Side-chain recognition between a minibinder and a GCN5 family acetyltransferase

The starting design was a 72-residue helical minibinder, modelled against a GCN5 family acetyltransferase from Actinomycetes. All structures and binding outcomes here were computed, not measured.

Target sequence: MRIRPGDGSDLDSIMALGDEAVAWMVSRGNTEQWGTLPWSANPARLERMRGILAEGDLWVAELDGEPVGVLIVSDKPDPHIPPAGEPEVYVRLLLTSRRHAGKKIGSQLLDKAVSVARERGVSLVRVDCYRGEDGELVGYYERNGYVKSETFMVKEWPGQVLTRRI

Starting binder sequence: SNVERLLERLELFIKDGIVDFRDIRYLFQKFKEYLGREELINAYFNKVYKGKGKKEELKYIKEFVDEVKKLL

Computed backbone of the complex, before any changes:
């Protein structure tokens, strides 16, 4: 597996991974996290992804030249999350292909986020995620060395911020 | 213009009838960046965010679009 820097030409791959993730969640009965609408059929999601991509640094995980995961990090959280009060690396997006489950693509991309923090002399990495589904995604980040901090709501969508000290 | 492009994006979102408030919040923040009018924009975002059901949410989005068009 290779992790390379990405740019705007990778936007279609980001949207395809989003479509795959929505379809997988729907197939498992989870319509609360990302609904049922494919990302590629959602103009507002496309524009938000363009914006996140413009504000951050994209990393693409590839297997045999195929994009199988993406990470976008920035120096600021989304606007509704208070800044940490110190320099930080914030994970704005982490998507992995369900067709390659078990290959630890997500963990390797999170290691890349830690590497970026170290290169910048930054000791804090933060992420937020969906808090529902019995905390399954929260548990995923905890197994990757993150610790829960504040919770939040986006209208009825329950969120959890997690932190990792480098 | 950047404002006109944002209006087109918001109108497409209204047409599809599906509202993700993270997507909507992002678009309203961009309107503030390009247009300034923070009190107007915050007032309409709050109406949308506190809307009771999809019909009311989309009503306020349409009202906001109409108000912004008057400024162009």
């Amino acid at each position: 597996m290779r992790i390379r820097p990405g740019d705007g030409s990778d936007l279609d791959s980001i949207m395809a991974l989003g479509d795959e993730a929505v379809a997988w969640m729907v197939s498992r009965g989870n319509t609360e996290q990302w609904g049922t609408l494919p990302w590629s059929a959602n103009p507002a999601r496309l524009e938000r992804m363009r914006g996140i991509l413009a504000e951050g640094d994209l990393w693409v995980a590839e297997l045999d030249g195929e994009p199988v995961g993406v990470l976008i990090v920035s120096d600021k959280p989304d606007p509704h999350i208070p800044p940490a009060g110190e320099p930080e690396v914030y994970v704005r997006l982490l998507l992995t292909s369900r067709r390659h489950a078990g290959k630890k693509i997500g963990s390797q991309l999170l290691d890349k986020a830690v590497s970026v923090a170290r290169e910048r002399g930054v000791s804090l990495v933060r992420v937020d995620c969906y808090r529902g589904e019995d905390g399954e995604l929260v548990g995923y980040y905890e197994r990757n060395g993150y610790v829960k901090s504040e919770t939040f709501m986006v209208k009825e969508w329950p969120g959890q911020v997690l932190t990792r000290r480098i | 213009s950047n404002v006109e492009r944002l209006l087109e994006r918001l109108e497409l979102f209204i047409k599809d009838g599906i509202v993700d408030f993270r997507d909507i919040r992002y678009l309203f923040q961009k309107f503030k960046e390009y247009l300034g009018r923070e009190e107007l924009i915050n007032a309409y975002f709050n109406k949308v965010y506190k809307g009771k059901g999809k019909k009311e949410e989309l009503k306020y989005i349409k009202e906001f679009v109409d108000e912004v068009k008057k400024l162009l």

The binder's first two helices lay against a target helix beginning at Pro43. Binder Asp20 and Asp23 formed salt bridges with target Arg45, and Asp23 also paired with target Arg48. Nearby, binder Phe21, Arg22, Tyr49, Gly51 and Glu57 gathered around the target's Val154, Lys155 and Trp157. Below, residues belong to the binder unless identified as the target's.

In round 1, Asp16 to Asn with Phe21 to Leu ranked far lower than the start. Asp16, on helix 1, had no steady partner, while Phe21, on helix 2, rested against target Lys155. Leucine may have covered less of that lysine's hydrocarbon chain, but the variant could not be placed reliably.

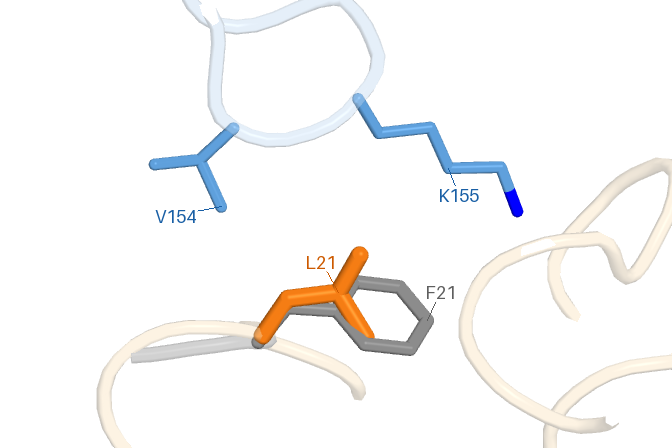
Phe21 to Leu near target Val154 and Lys155, with the old side chain gray, the new one orange and target residues blue. The close-ups each come from a single predicted structure, whose polar contacts are dashed; the text counts only contacts that most of the models share.

Round 2 changed Asp16 to Glu and Phe21 to Tyr, and was computed to be strongly unfavorable. Both mutations were conservative, keeping the charge at 16 and the ring at 21. With no dependable model of the complex, the large loss went unexplained.

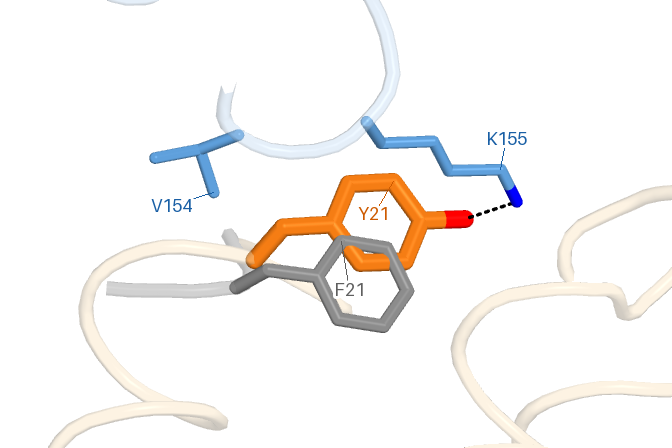
Phe21 to Tyr beside target Val154 and Lys155.

Arg22 to Ile, in round 3, ranked lower than the start. The helix 2 arginine had touched target Val154 and Trp157 while lying near the like charges of target Arg45 and Arg48. Removing that repulsion was evidently not enough in this setting, and the binder's placement became uncertain.

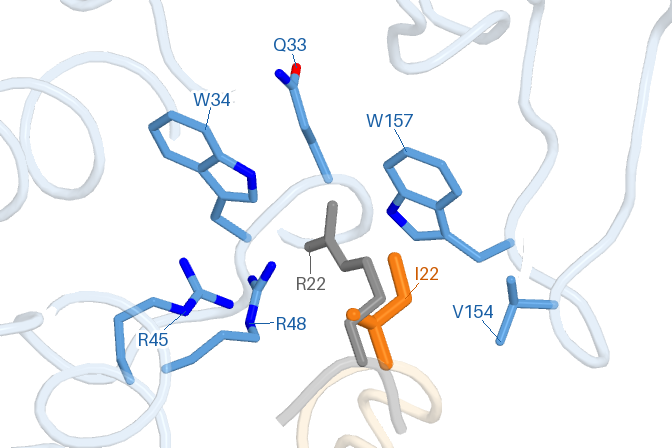
Arg22 to Ile among target Arg45, Arg48, Val154 and Trp157.

Round 4 tried Arg22 to Glu, and computed binding went down sharply. An acid might have been expected to suit the nearby target arginines, yet no convincing complex emerged. Perhaps a carboxylate was a poor neighbor for the target's nonpolar Val154 and Trp157.

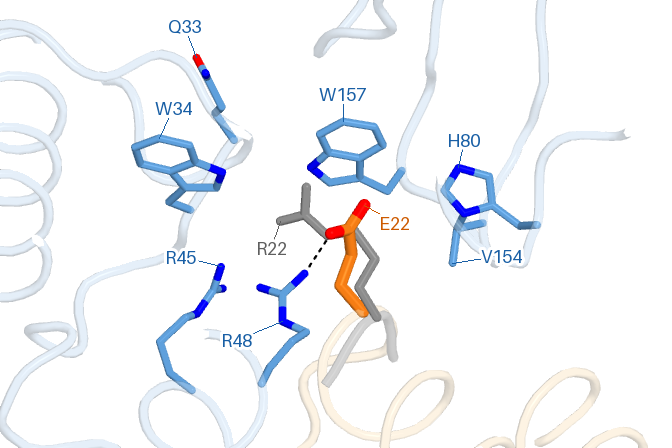
Arg22 to Glu with target Arg45, Arg48, His80, Val154 and Trp157.

In round 5, Leu12 to Glu ranked higher and became the running best. The leucine, on helix 1, had touched target Pro43, whereas the glutamate had no persistent partner. A polar residue may have suited this edge of the interface, though the contacts did not explain the gain.

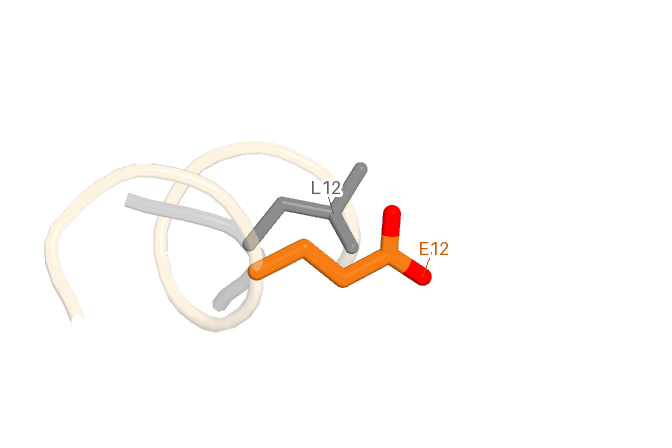
Leu12 to Glu, with the old binder laid onto the new pose and no target residue close enough to draw.

Round 6, Tyr26 to Asn, was predicted to be severely damaging. From helix 2, the tyrosine had lain against target Arg48 and Gly51 and hydrogen-bonded to target Glu55 and Arg92. A glycine leaves room on a helix surface for a broad ring. Asparagine was probably too short to fill that space or reach the polar partners, and the variant found no clear seat.

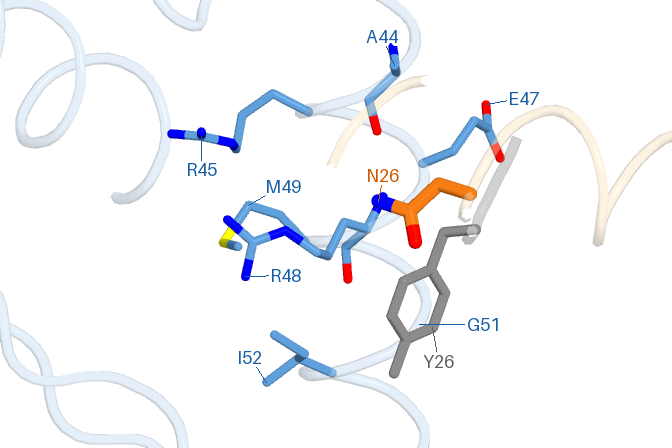
Tyr26 to Asn, laid onto the earlier design's pose, near target Arg48, Gly51 and Ile52.

Round 7 combined Arg9 to Met with Phe21 to Leu and ranked lower than the running best. Position 9, on helix 1, traded contact with target Pro43 for target Glu47, and Leu21 still met target Lys155. Hydrogen bonds appeared from Arg22 to the backbone of target Gln33 and from Asp23 to target Asn42, but Tyr26 left target Gly51. Neither mutation could be blamed alone.

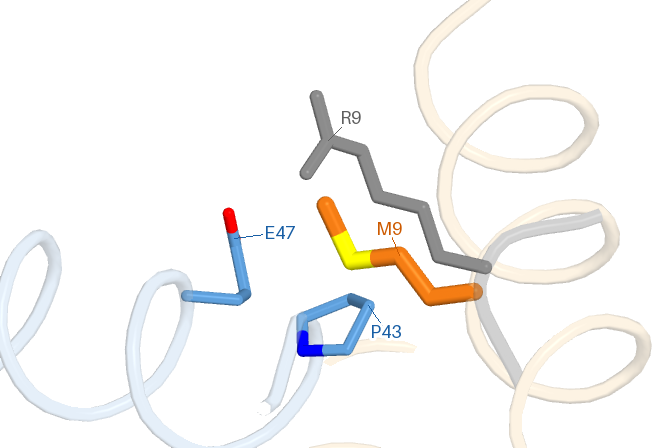
Arg9 to Met near target Pro43 and Glu47, with the old binder laid onto the new pose.

With Phe21 to His and Glu57 to Leu, the round 8 variant was much less likely to bind, by the model. Both original residues had held target Lys155, one by packing and the other by a salt bridge from helix 4. Disturbing both plausibly loosened that hold, although no reliable structure was available to show it.

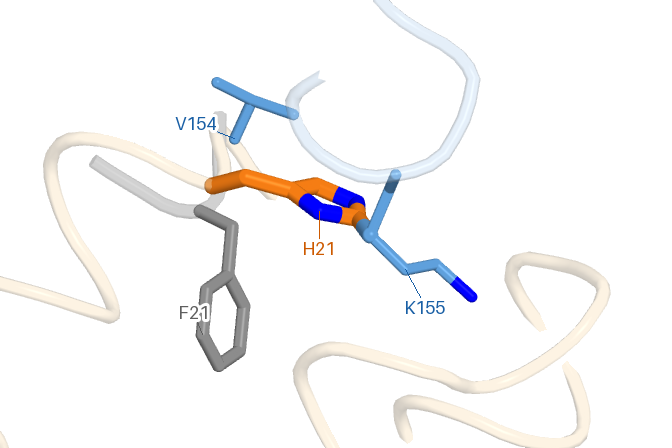
Phe21 to His beside target Val154 and Lys155.

Round 9 introduced Phe13 to Val and Asp16 to Val, and computed binding went up sharply. Phe13 had rested on target Pro43. Now Val13 met target Ala44, and Val16 took over the proline. Leu6 also reached target Glu47, and Tyr26 gained packing against target Glu55 and Pro79. Two compact nonpolar groups may have let helix 1 settle more snugly, and both were carried forward.

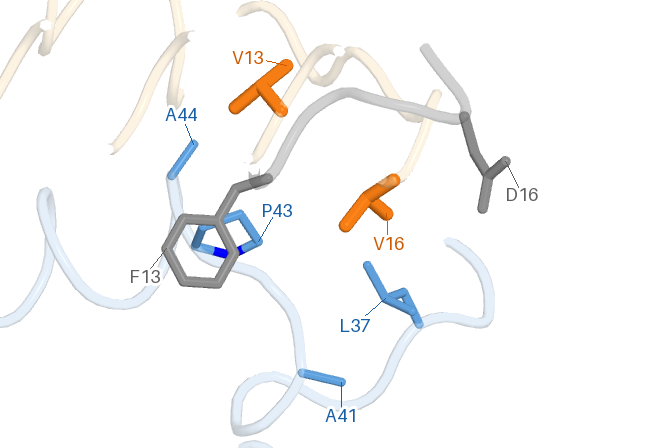
Phe13 to Val and Asp16 to Val near target Pro43 and Ala44, with the old binder laid onto the new pose.

In round 10, Phe21 to Trp with Gln29 to Ile was computed to be unfavorable. These helix 2 positions kept their respective partners, target Lys155 and Pro79, while Tyr26 lost its packing against target Glu55. The added nonpolar surface apparently bought nothing.

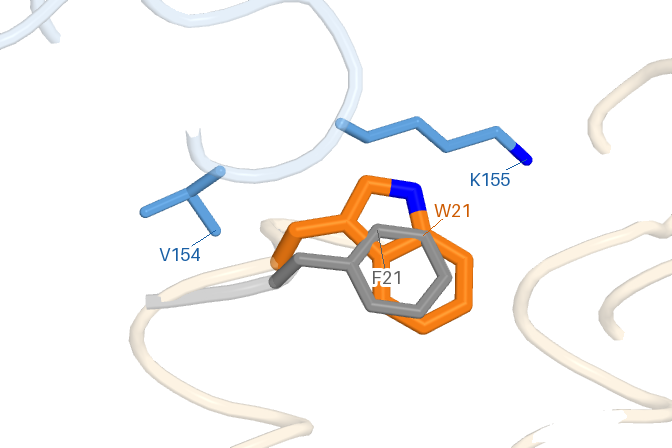
Phe21 to Trp beside target Val154 and Lys155.

Arg22 to Gln with Asp23 to Leu ranked far lower in round 11. Gln22 still touched target Val154 and Trp157 but lacked the arginine's hydrogen bond to the backbone of target Gln33. Leu23 lay against target Ala44, Arg45 and Arg48, with no charge to sustain the aspartate's salt bridges. Losing those bridges was a likely cost, though Tyr26 also slipped from target Glu55 and Pro79.

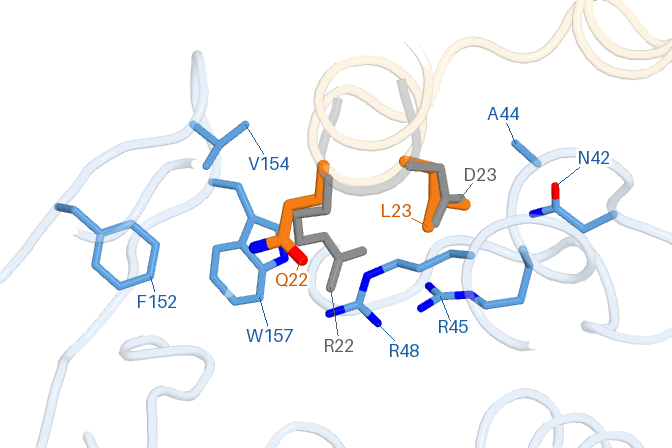
Asp23 to Leu and Arg22 to Gln among target Ala44, Arg45, Arg48, Val154 and Trp157.

Round 12 changed the binder's Gly51 to Tyr and was predicted to be highly damaging. This loop glycine had made a backbone hydrogen bond to target Lys155. Glycine allows backbone angles that other residues resist, so tyrosine may have distorted the loop. The resulting complex was too uncertain to confirm this.

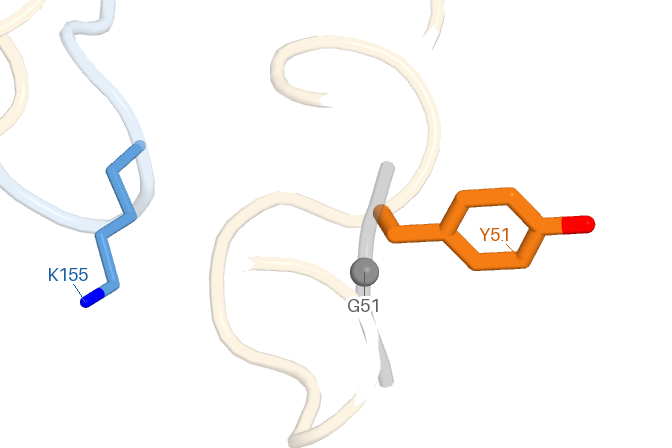
Binder Gly51 to Tyr next to target Lys155.

In round 13, Phe21 to Leu with Leu27 to Phe ranked lower. Position 21 stayed on target Lys155, and position 27, also on helix 2, stayed on target Ala44 and Glu47. However, Arg9 lost packing against target Pro43, as did Tyr26 against target Glu55 and Pro79. The larger ring may have nudged the helices apart, but Leu21 could also have contributed.

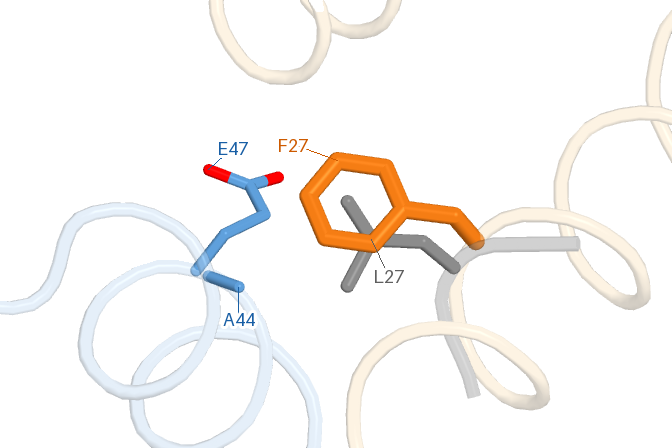
Leu27 to Phe near target Ala44 and Glu47.

Round 14 paired Phe21 to Met with Arg22 to Ile, was predicted to be advantageous, and gave the new running best. Met21 touched target Val154 as well as Lys155. Ile22 gave up the hydrogen bond to target Gln33, removed the like charge near target Arg45, and added target His80 to its contacts with Val154 and Trp157. Elsewhere, Val13 reached target Pro43 and Tyr26 reached target Ile52. Since Ile22 alone had ranked lower in round 3, its value probably depended on the flexible methionine beside it or on the helix 1 mutations already adopted.

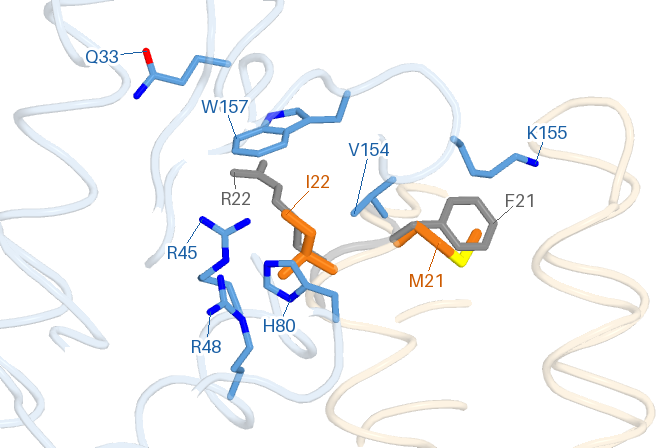
Arg22 to Ile and Phe21 to Met among target His80, Val154, Lys155 and Trp157.

Glu33 to Ile, in round 15, was predicted to be tolerated, ranking about level, and was not kept. It removed a helix 2 acid from the vicinity of target Glu55, but the isoleucine found no partner and Val13 lost target Pro43. That repulsion seemed to matter little.

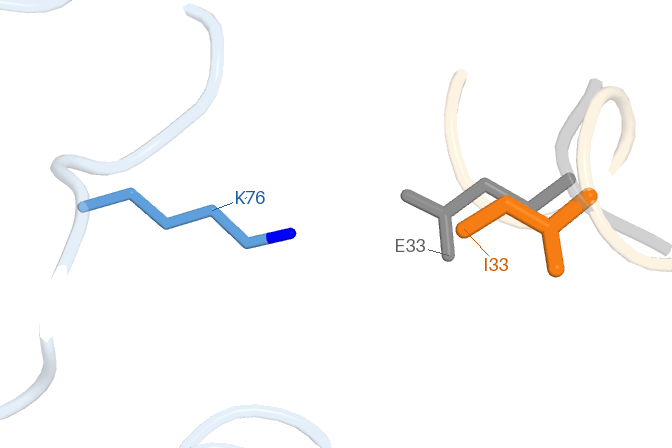
Glu33 to Ile near target Lys76.

Round 16 brought Arg5 to Trp and Glu12 to Phe, and computed binding went down steeply. In the running best, Arg5 formed a salt bridge with target Glu47, despite lying near target Arg50, and Glu12 had come to touch target Pro43. The mutations removed that charge pair and may have crowded helix 1, though no trustworthy placement was obtained.

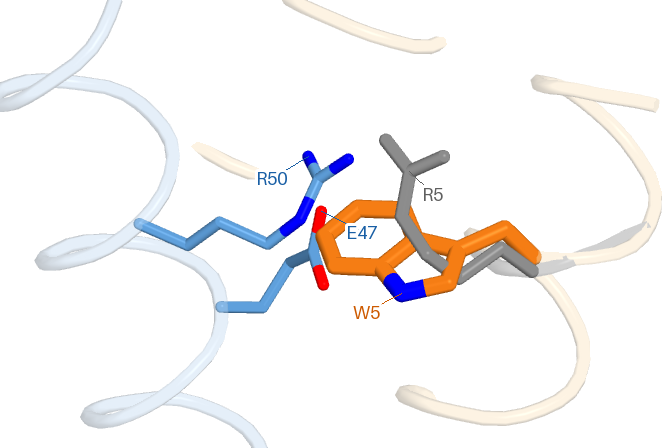
Arg5 to Trp, laid onto the earlier design's pose, near target Glu47 and Arg50.

In round 17, Ile22 to Val with Glu33 to Lys was computed to be very unfavorable. Lysine could in principle have paired with target Glu55, while the shorter valine may have underfilled the space among target His80, Val154 and Trp157. The complex was poorly defined, and the two effects could not be separated.

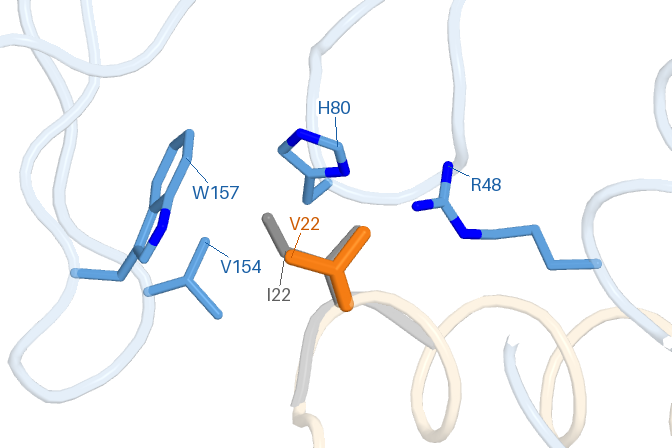
Ile22 to Val, laid onto the earlier design's pose, among target Arg48, His80, Val154 and Trp157.

Round 18, Tyr49 to Arg, left computed binding essentially unchanged and was not adopted. This helix 3 position lost its packing against target Val154 and Lys155 and its hydrogen bond to that lysine's backbone. The bond from its own backbone survived, suggesting that the main chain mattered more here than the ring.

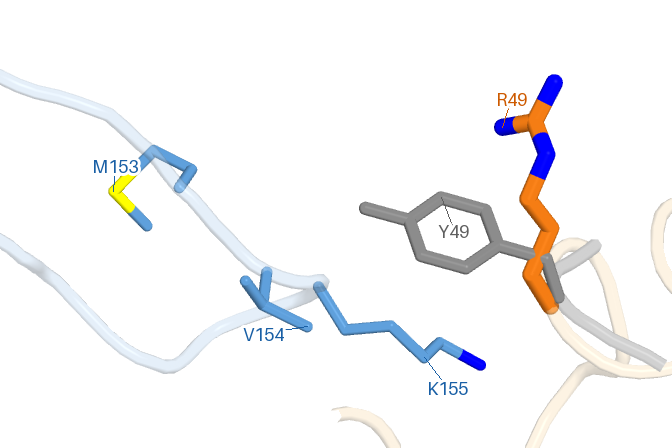
Tyr49 to Arg beside target Met153, Val154 and Lys155.

The best design overall came from round 14 and ranked far higher than the start, with a confidently predicted interface. It carried Leu12 to Glu, Phe13 to Val, Asp16 to Val, Phe21 to Met and Arg22 to Ile.

Final binder sequence: SNVERLLERLEEVIKVGIVDMIDIRYLFQKFKEYLGREELINAYFNKVYKGKGKKEELKYIKEFVDEVKKLL

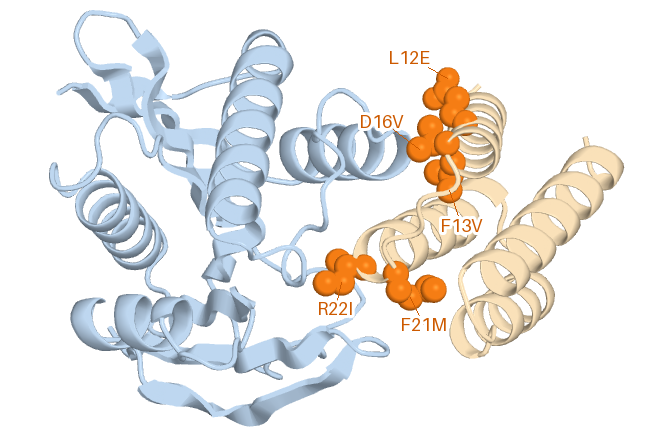
The whole final complex, with the target pale blue, the binder pale orange and side chains that differ from the start as orange spheres.

Against the target's Pro43 and Ala44, the predictions favored compact nonpolar residues at binder positions 13 and 16, with glutamate beside them at 12. At the center they favored an acid at 23 facing target Arg45 and Arg48, and tyrosine at 26 lying over target Gly51 and bonding to target Glu55. Around the target's Val154, Lys155 and Trp157, they favored methionine at 21 together with isoleucine at 22, while retaining glycine at 51 and the acid at 57. Isoleucine at 33 and arginine at 49 were tolerated.

The clearest things to avoid, by the model, were a short side chain at 26, an acid at 22 and bulk at 51. New aromatic rings at 5, 12 or 27 and loss of the acids at 23 or 57 also accompanied lower rankings, although each was tested only alongside another mutation.